# A nanobody against the FAD assembly factor SdhE

The starting design was a 116-residue nanobody, modelled against the bacterial protein SdhE with all three CDRs and part of its framework in contact. Because the structures were computed, every effect on binding described here is a prediction rather than a measurement.

Target sequence: MPQPETSERRKRLLHRSRYRGCLEADILLGRFAAAHLPAFDDRLLDQFEALLEEPDVDILAWVTGRLPVPARHDNDVMHLLRRFRPAG

Starting nanobody sequence: EVQLVESGGGQVETGGSLRLSCQASGSLDDIDLVAWFRQRPGKEREFVATIMIETGRTTYGSSVKGRFTISRDNAKSTVYLQMNSLKPEDTAVYYCYAILPPSSSWGQGTQVTVSS

Co-folded model of the target and the binder:
Amino acid sequence: MPQPETSERRKRLLHRSRYRGCLEADILLGRFAAAHLPAFDDRLLDQFEALLEEPDVDILAWVTGRLPVPARHDNDVMHLLRRFRPAG
Amino acid sequence: EVQLVESGGGQVETGGSLRLSCQASGSLDDIDLVAWFRQRPGKEREFVATIMIETGRTTYGSSVKGRFTISRDNAKSTVYLQMNSLKPEDTAVYYCYAILPPSSSWGQGTQVTVSS
């Protein structure tokens, strides 16, 4: 299976997604990044990078619906992320 | 997981057109996105185009923007890449890629060769 091409920016974002220090966030964001980042343009990469600046507890609460998504992250990346981990 | 079958590759002259197809083994409804990538001779695989299935939003790599169009036909569970104004540097193996959470899948690839 061919591997998706990664740029330096994509490599950095993947690393930040996999190694956050919270197991649930590492798995969710790491798997999401591995699958999506190769297909993201600069706009979507910007949205994802901004999301990664947030605390893991907040990200997980938004993704699961325990807290409403703030307007600043109400975007395509959040939509894709919530579909990637549907509420269960 | 989803199985992907590409078709439509072949040889075409510079300036010509081809349409690639990527047929998914099931409904597109659960798929987040479908993308095309290509690997040119001696180069790393590169992004070509993406369509987000729910919204229909499309995104293109800079080298193909304006010449290639990604689209879908949900009834046929198929995503297309219309390639116009082809150049020799578009010669590559083209791969379909789909994200069906929590997994992703690659097609087998289809060769596109653009001759002078």
């Amino acid at each position: 299976m061919p591997q998706p091409e990664t740029s330096e920016r994509r490599k950095r974002l993947l690393h930040r997604s996999r190694y956050r220090g919270c197991l649930e966030a590492d798995i969710l964001l790491g798997r999401f990044a591995a699958a999506h980042l190769p297909a993201f343009d600069d706009r979507l990469l910007d949205q994802f990078e901004a999301l990664l600046e947030e605390p893991d507890v907040d990200i997980l609460a938004w993704v699961t619906g325990r807290l409403p998504v703030p307007a600043r992250h109400d975007n395509d990346v959040m939509h894709l992320l919530r579909r990637f981990r549907p509420a269960g | 997981e989803v199985q992907l079958v590409e078709s439509g590759g072949g040889q075409v002259e510079t300036g010509g057109s081809l349409r690639l197809s990527c047929q998914a083994s099931g409904s597109l409804d659960d798929i987040d996105l479908v993308a095309w990538f290509r690997q040119r001779p001696g180069k790393e695989r590169e992004f070509v185009a993406t369509i987000m299935i729910e919204t229909g939003r499309t995104t293109y790599g800079s080298s193909v923007k304006g010449r290639f169009t990604i689209s879908r036909d949900n009834a046929k569970s198929t995503v297309y890449l219309q390639m116009n104004s082809l150049k020799p540097e578009d010669t590559a193996v083209y791969y379909c890629y789909a994200i069906l959470p929590p997994s992703s899948s690659w097609g087998q690839g289809t060769q596109v060769t653009v001759s002078s």

Numbering runs sequentially along each chain and follows no antibody scheme.

The nanobody sat over a target loop, P38 to D41, and the helices nearby. Binder L33, F37 and F47 gathered around target A39, whose backbone formed a hydrogen bond with binder T50. In CDR2, M52 lay against target L44, D76 and L80, while R57 paired with target D76. Binder D32 and E54 both formed salt bridges with target R83. CDR3 reached target A35 and H36 through Y97 and I99, and target R83 and F84 through P101.

Each design was compared with the parent sequence, meaning the best one found up to that point.

## The helical contacts at target H79 and A35

Predicted affinity following the mutation of E to H at position 54 turned out much higher. In this CDR2 position, glutamate had made a hydrogen bond to target H79 and a salt bridge with R83, whereas histidine simply rested against R83. Losing polar bonds does not readily explain a gain, although binder D32 already offered R83 a countercharge, so a second acid may have added little. H54 entered the parent sequence.

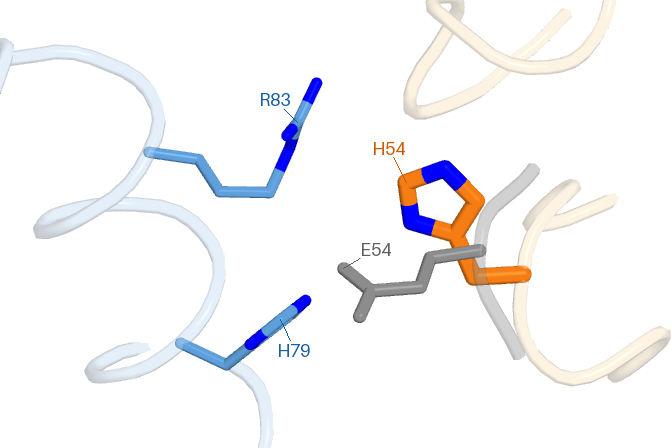
E to H at position 54 is shown with target H79 and R83, with the old side chain in gray, the new one in orange and target residues in blue. Each close-up shows one of several predicted models, with close polar atoms joined by dashes; the text follows the consensus of the predictions, so the two can differ.

A change was made in CDR3: Y to W at position 97. The computed outcome for binding was a steep decline. Tyrosine had formed a hydrogen bond to the backbone of target A35, and the tryptophan design could not be placed reliably on the target. The larger ring, which lacks the hydroxyl, probably could not reproduce that fit. Y97 stayed.

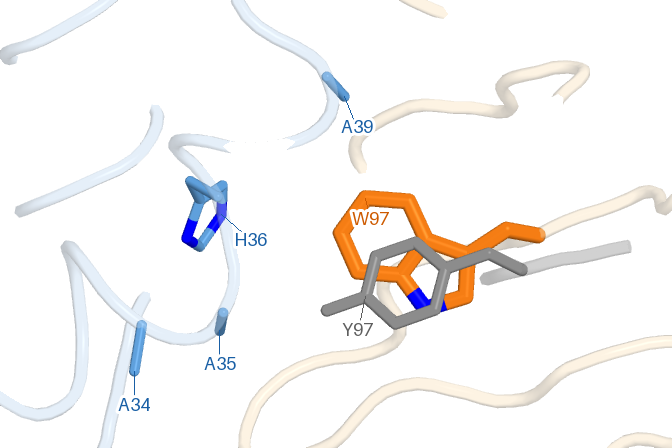
Y to W at position 97 is shown with target A34, A35, H36 and A39.

## CDR2 and the surface around target L44

With M to L at position 52, affinity was estimated to be higher than that of the parent sequence. Methionine had lain against target L80, and leucine settled against D76. Nearby, binder R57 lost its packing with target R43, and T59 its hydrogen bond to target D41. These shifts gave no clear explanation, though a less flexible hydrophobic side chain may have suited the site. L52 was carried forward.

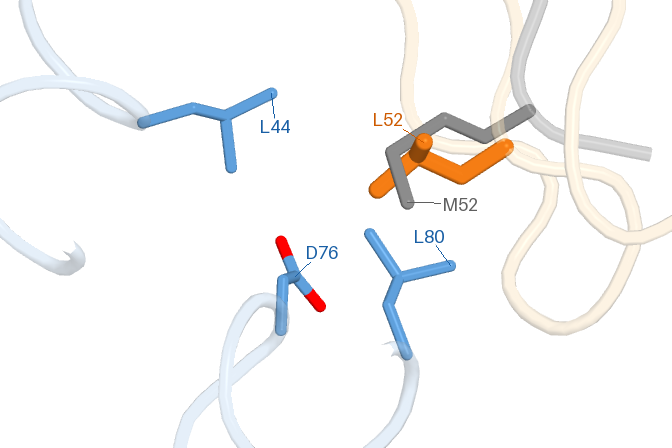
M to L at position 52 is shown with target L44, D76 and L80.

Modelled affinity following L to R at position 52 proved far lower. Leucine's contact with target D76 gave way to a complex too uncertain to interpret. Although D76 offered an opposite charge, the flanking target leucines probably made this a poor place for a long, charged side chain. Leucine was retained.

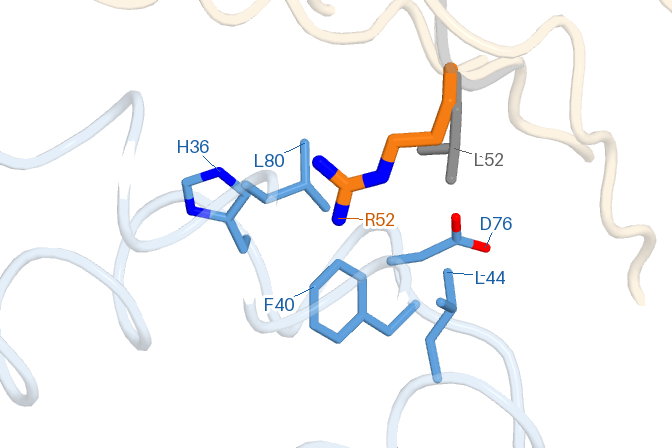
L to R at position 52, laid onto the earlier design's pose, is shown with target H36, F40, L44, D76 and L80.

Another CDR2 design carried R to Y at position 57, and the predicted outcome was an improvement. Arginine had formed a salt bridge with target D76 but also lay close to the like charge of R43. Tyrosine packed against target D41, R43 and L44 and made hydrogen bonds to the first two, while binder T59 regained its bond to D41. Trading a mixed electrostatic situation for packing and neutral hydrogen bonds plausibly helped in this setting. Y57 joined the parent sequence.

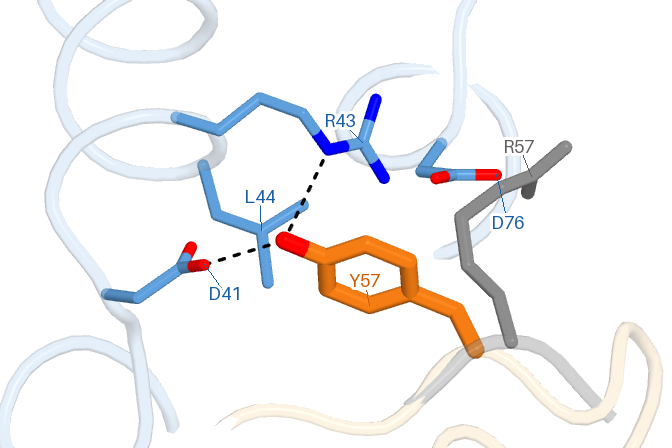
R to Y at position 57 is shown with target D41, R43, L44 and D76.

## Contacts along target L80 to P86

The design with P to Y at position 102 was estimated to bind about as well as the parent sequence. This CDR3 proline had only grazed target F84, R85 and P86. Tyrosine leaned on R85, and binder P101 gained a backbone-to-backbone hydrogen bond with that residue, but both I99 and P101 lost contact with target F84. The gains and losses may have cancelled, and P102 was kept.

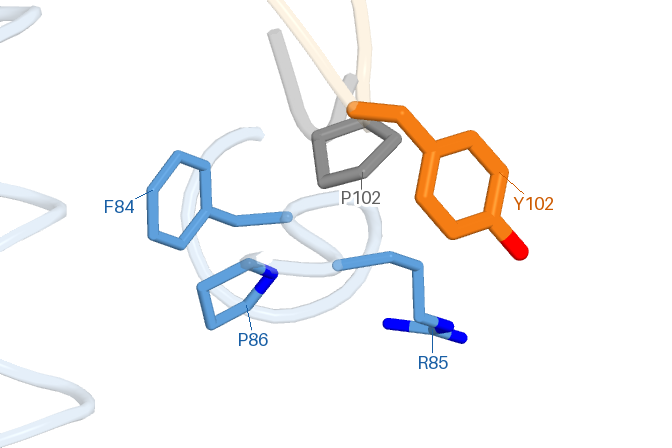
P to Y at position 102 is shown with target F84, R85 and P86.

Following two mutations together, L to I at position 52 and S to N at position 104, predicted affinity came out lower. Isoleucine touched target L44, D76 and L80, just as leucine now did in the parent sequence. In CDR3, asparagine remained as marginal to target A35 as serine had been. Binder D32 lost its packing against target L80, but the contacts otherwise explained little. Neither mutation could be blamed individually, and neither was kept.

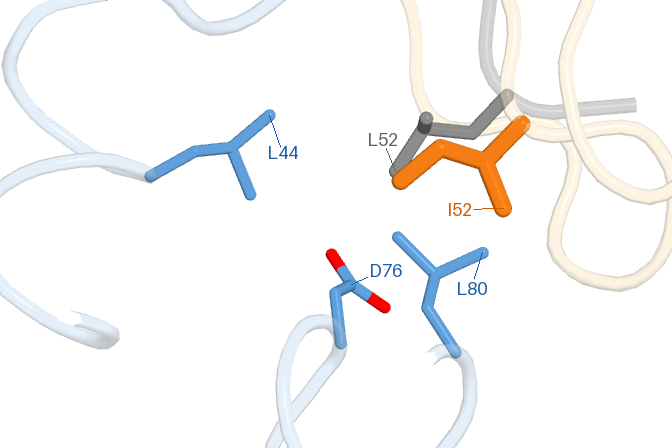
L to I at position 52 is shown with target L44, D76 and L80.

The binder was next changed from P to E at position 101, and computed binding declined sharply. Glutamate still lay against target R83 and F84, and binder H54 gained a hydrogen bond to R83. However, D32 parted from target L80 and I99 from F84. Proline may have held CDR3 in shape while giving F84 a nonpolar neighbour, and a flexible acid would do neither well. P101 remained.

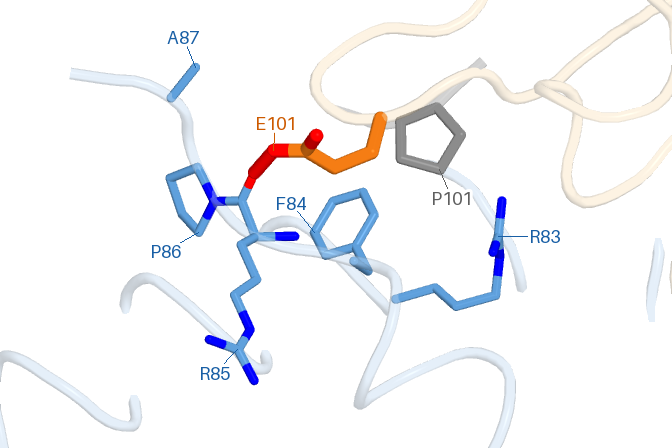
P to E at position 101 is shown with target R83, F84, R85, P86 and A87.

## The target loop and neighbouring A35

With Y to I at position 57, estimated affinity was far below that of the parent sequence. Tyrosine's packing and hydrogen bonds around target D41, R43 and L44 were replaced by glancing contacts with R43 and D76. Binder T59 also lost its bond to D41, and I99 its contact with target F84. Isoleucine seemed to lack both the reach and the polar tip needed here, so tyrosine stayed.

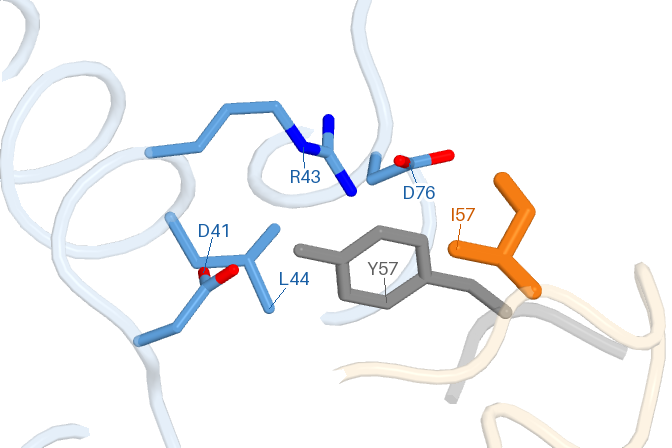
Y to I at position 57 is shown with target D41, R43, L44 and D76.

Predicted affinity following L to Q at position 33, in CDR1, turned out much lower. Leucine had covered target A39, while glutamine instead formed a hydrogen bond with H36. Binder H54 gained a bond to target R83, but T50 lost its bond to the A39 backbone, and CDR3 lost packing on R83 and F84. The new polar contacts apparently could not compensate for disturbing the fit around A39. L33 was kept.

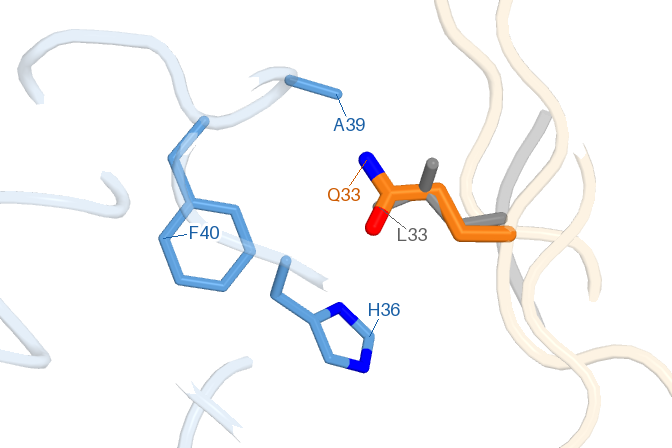
L to Q at position 33 is shown with target H36, A39 and F40.

A change was made in CDR3, S to F at position 104, and the modelled outcome for binding was essentially no change. Serine had scarcely reached target A35, whereas phenylalanine packed against it. Extra contact at this edge appeared to be worth little, and the parent sequence kept serine.

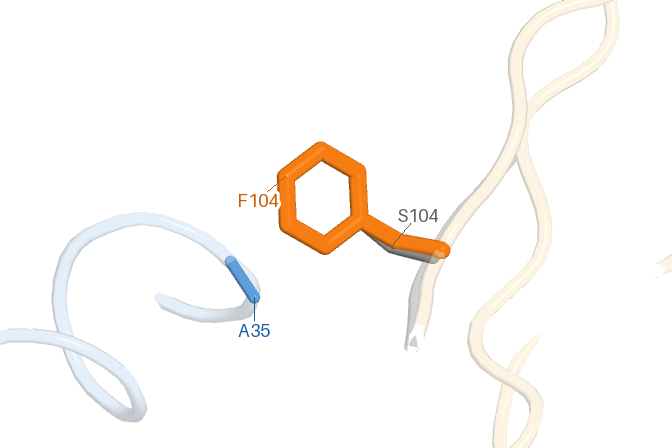
S to F at position 104 is shown with target A35.

The design combining Y to F at position 57 with P to I at position 101 was estimated to bind far more weakly than the parent sequence. It gave no dependable model of the complex. One mutation removed the hydroxyl from a residue bonded to target D41 and R43, and the other removed the rigid ring beside target R83 and F84. Either or both could have been responsible, and the pair was dropped.

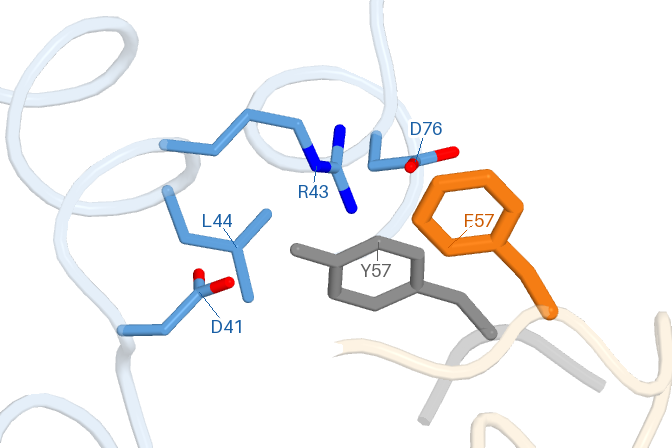
Y to F at position 57 is shown with target D41, R43, L44 and D76.

## Target D41, D76 and the adjoining helical surface

Computed affinity following T to S at position 55 and T to G at position 59 turned out higher. Serine formed a hydrogen bond to target D76, which threonine had only brushed. Glycine gave up threonine's packing and hydrogen bond with target D41, yet binder F47 now reached target F40 and D41, and Y97 reached A39. CDR3 lost some packing on target R83 and F84. The new bond, closer seating over the loop, or both might explain the gain. The two mutations entered the parent sequence together.

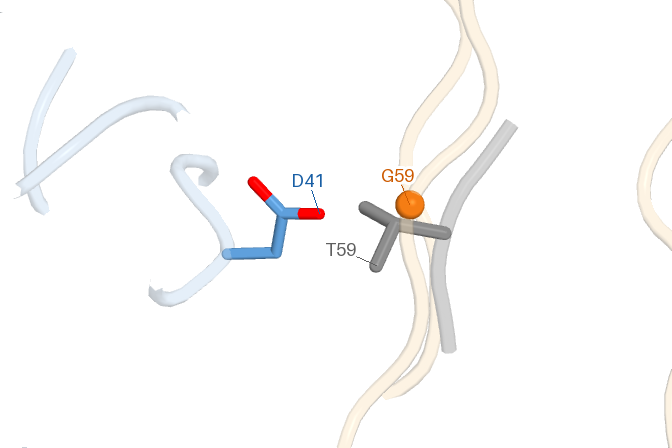
T to G at position 59 is shown with target D41.

The next design changed I to W at position 99, with no appreciable effect on predicted binding. Tryptophan kept isoleucine's contacts with target A35 and H36 and added F84. Meanwhile binder P101 lost F84, Y97 lost its packing on target A39, and the D30 backbone lost a hydrogen bond to target R83. The larger ring seemed merely to redistribute contact, and I99 stayed.

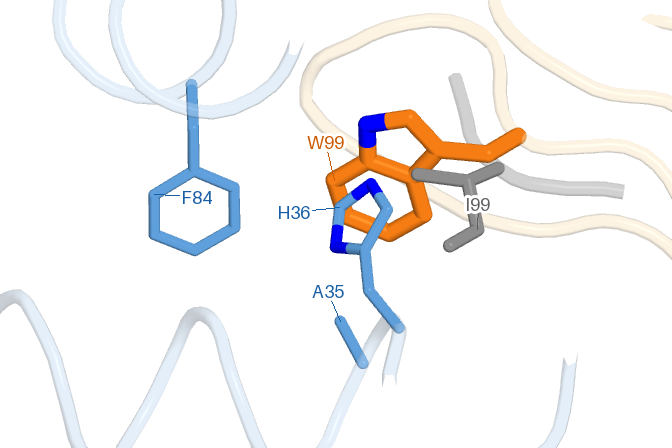
I to W at position 99 is shown with target A35, H36 and F84.

With L to S at position 52, affinity was estimated to be lower than that of the parent sequence. Leucine had spanned target L44, D76 and L80, but serine made only faint contact with L80. Binder D30 and D32 lost contacts with target R83 and L80, respectively. Binder L33 shifted from target A39 to F40, while the binder's own A35 met target A39. A small polar residue probably left the hydrophobic patch underfilled, and leucine was retained.

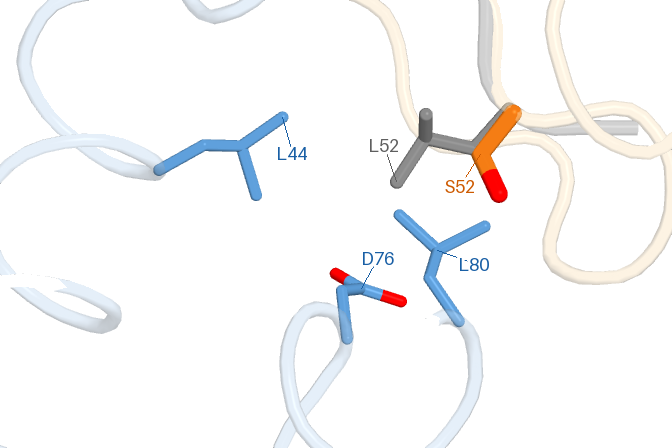
L to S at position 52 is shown with target L44, D76 and L80.

Predicted affinity following G to K at position 59 proved far lower. Lysine packed against target D41, which glycine had hardly touched, but formed no salt bridge. Binder F47 lost target F40 and D41, and T50 lost its bond to the A39 backbone. The long side chain probably kept the nanobody from settling onto the loop. G59 remained.

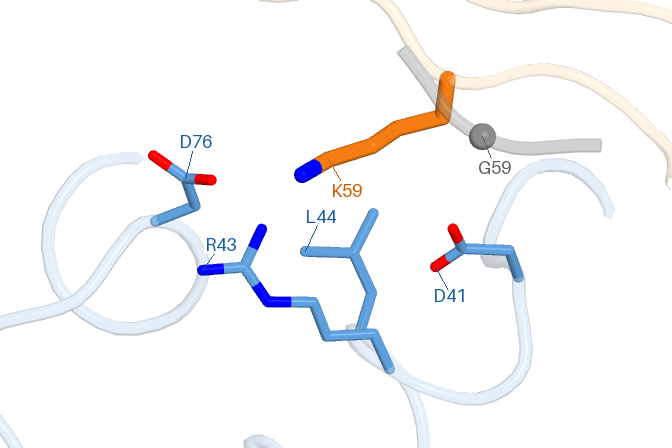
G to K at position 59 is shown with target D41, R43, L44 and D76.

A further change was made in CDR2: S to K at position 55. Computed binding was about the same. Serine's hydrogen bond to target D76 was replaced by lysine packing on H79, and binder H54 moved from H79 to R83. Binder L33 gained target F40, while D30 lost its bond to R83. The D76 hydrogen bond thus appeared replaceable, although the parent sequence kept serine.

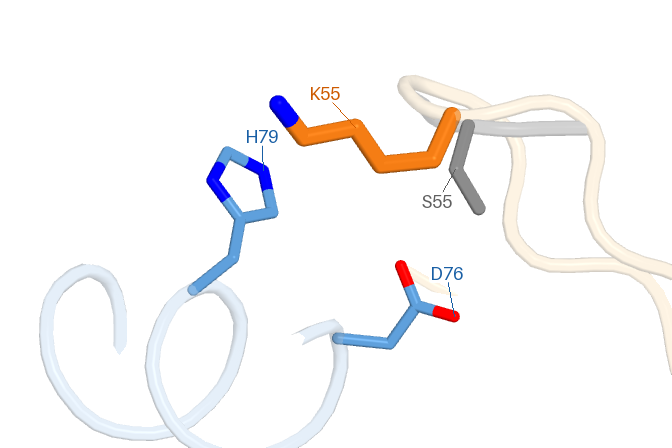
S to K at position 55 is shown with target D76 and H79.

With Y to R at position 57, estimated affinity was close to that of the parent sequence. Arginine gave up tyrosine's contacts around target D41 and L44 and restored the salt bridge with D76, again near the like charge of R43. Binder S55 lost its bond to D76 and L52 its contact with target L80, while L33 and P101 gained packing. Tyrosine's earlier advantage may therefore have depended on its neighbours, since positions 55 and 59 had changed in between. Y57 was kept.

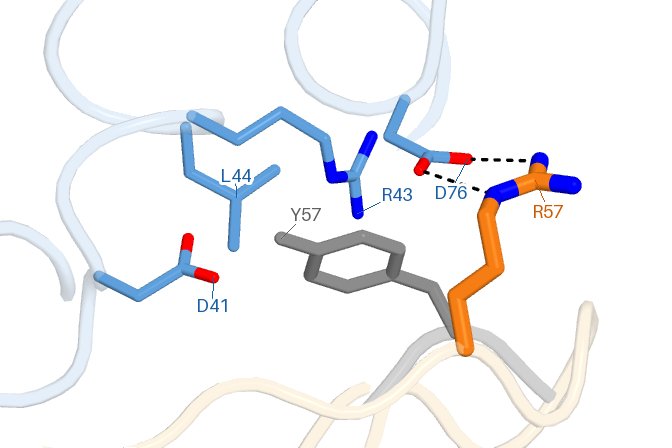
Y to R at position 57 is shown with target D41, R43, L44 and D76.

## The interface as a whole

The best design carried five mutations, all in CDR2: L52, H54, S55, Y57 and G59. Its interface was modelled with confidence, and it was predicted to bind far better than the starting design.

Final nanobody sequence: EVQLVESGGGQVETGGSLRLSCQASGSLDDIDLVAWFRQRPGKEREFVATILIHSGYTGYGSSVKGRFTISRDNAKSTVYLQMNSLKPEDTAVYYCYAILPPSSSWGQGTQVTVSS

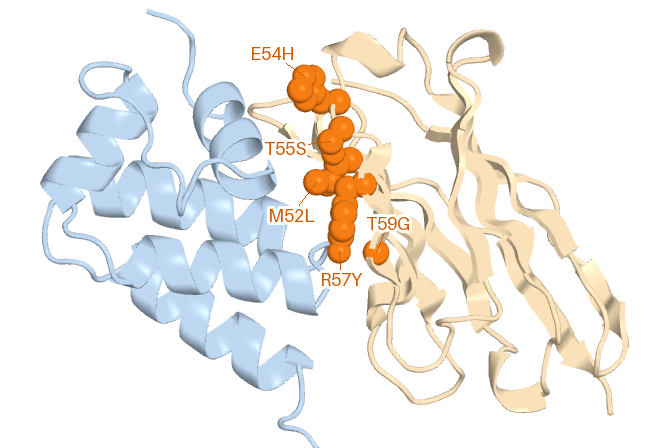
The whole final complex is shown with the target in pale blue, the binder in pale orange and the side chains that differ from the start as orange spheres.

The predictions favored a close, largely nonpolar fit around target A39, provided by binder L33, F37 and F47 and accompanied by hydrogen bonds from T50 and Y97 to the target backbone. They favored leucine at position 52 over the target L44 and L80 patch, and histidine rather than glutamate at 54, with D32 supplying the salt bridge to target R83. Position 57 appeared to need a long side chain with a polar tip, either tyrosine or, in the later setting, arginine. Glycine at 59, paired with serine at 55, suited the approach to target D41, and proline was preferred at 101 beside target F84.

The modelled results argued against arginine or serine at 52, glutamine at 33, isoleucine at 57, lysine at 59, tryptophan at 97 and glutamate at 101. Larger side chains at 55, 99, 102 and 104 were tolerated but brought no predicted gain.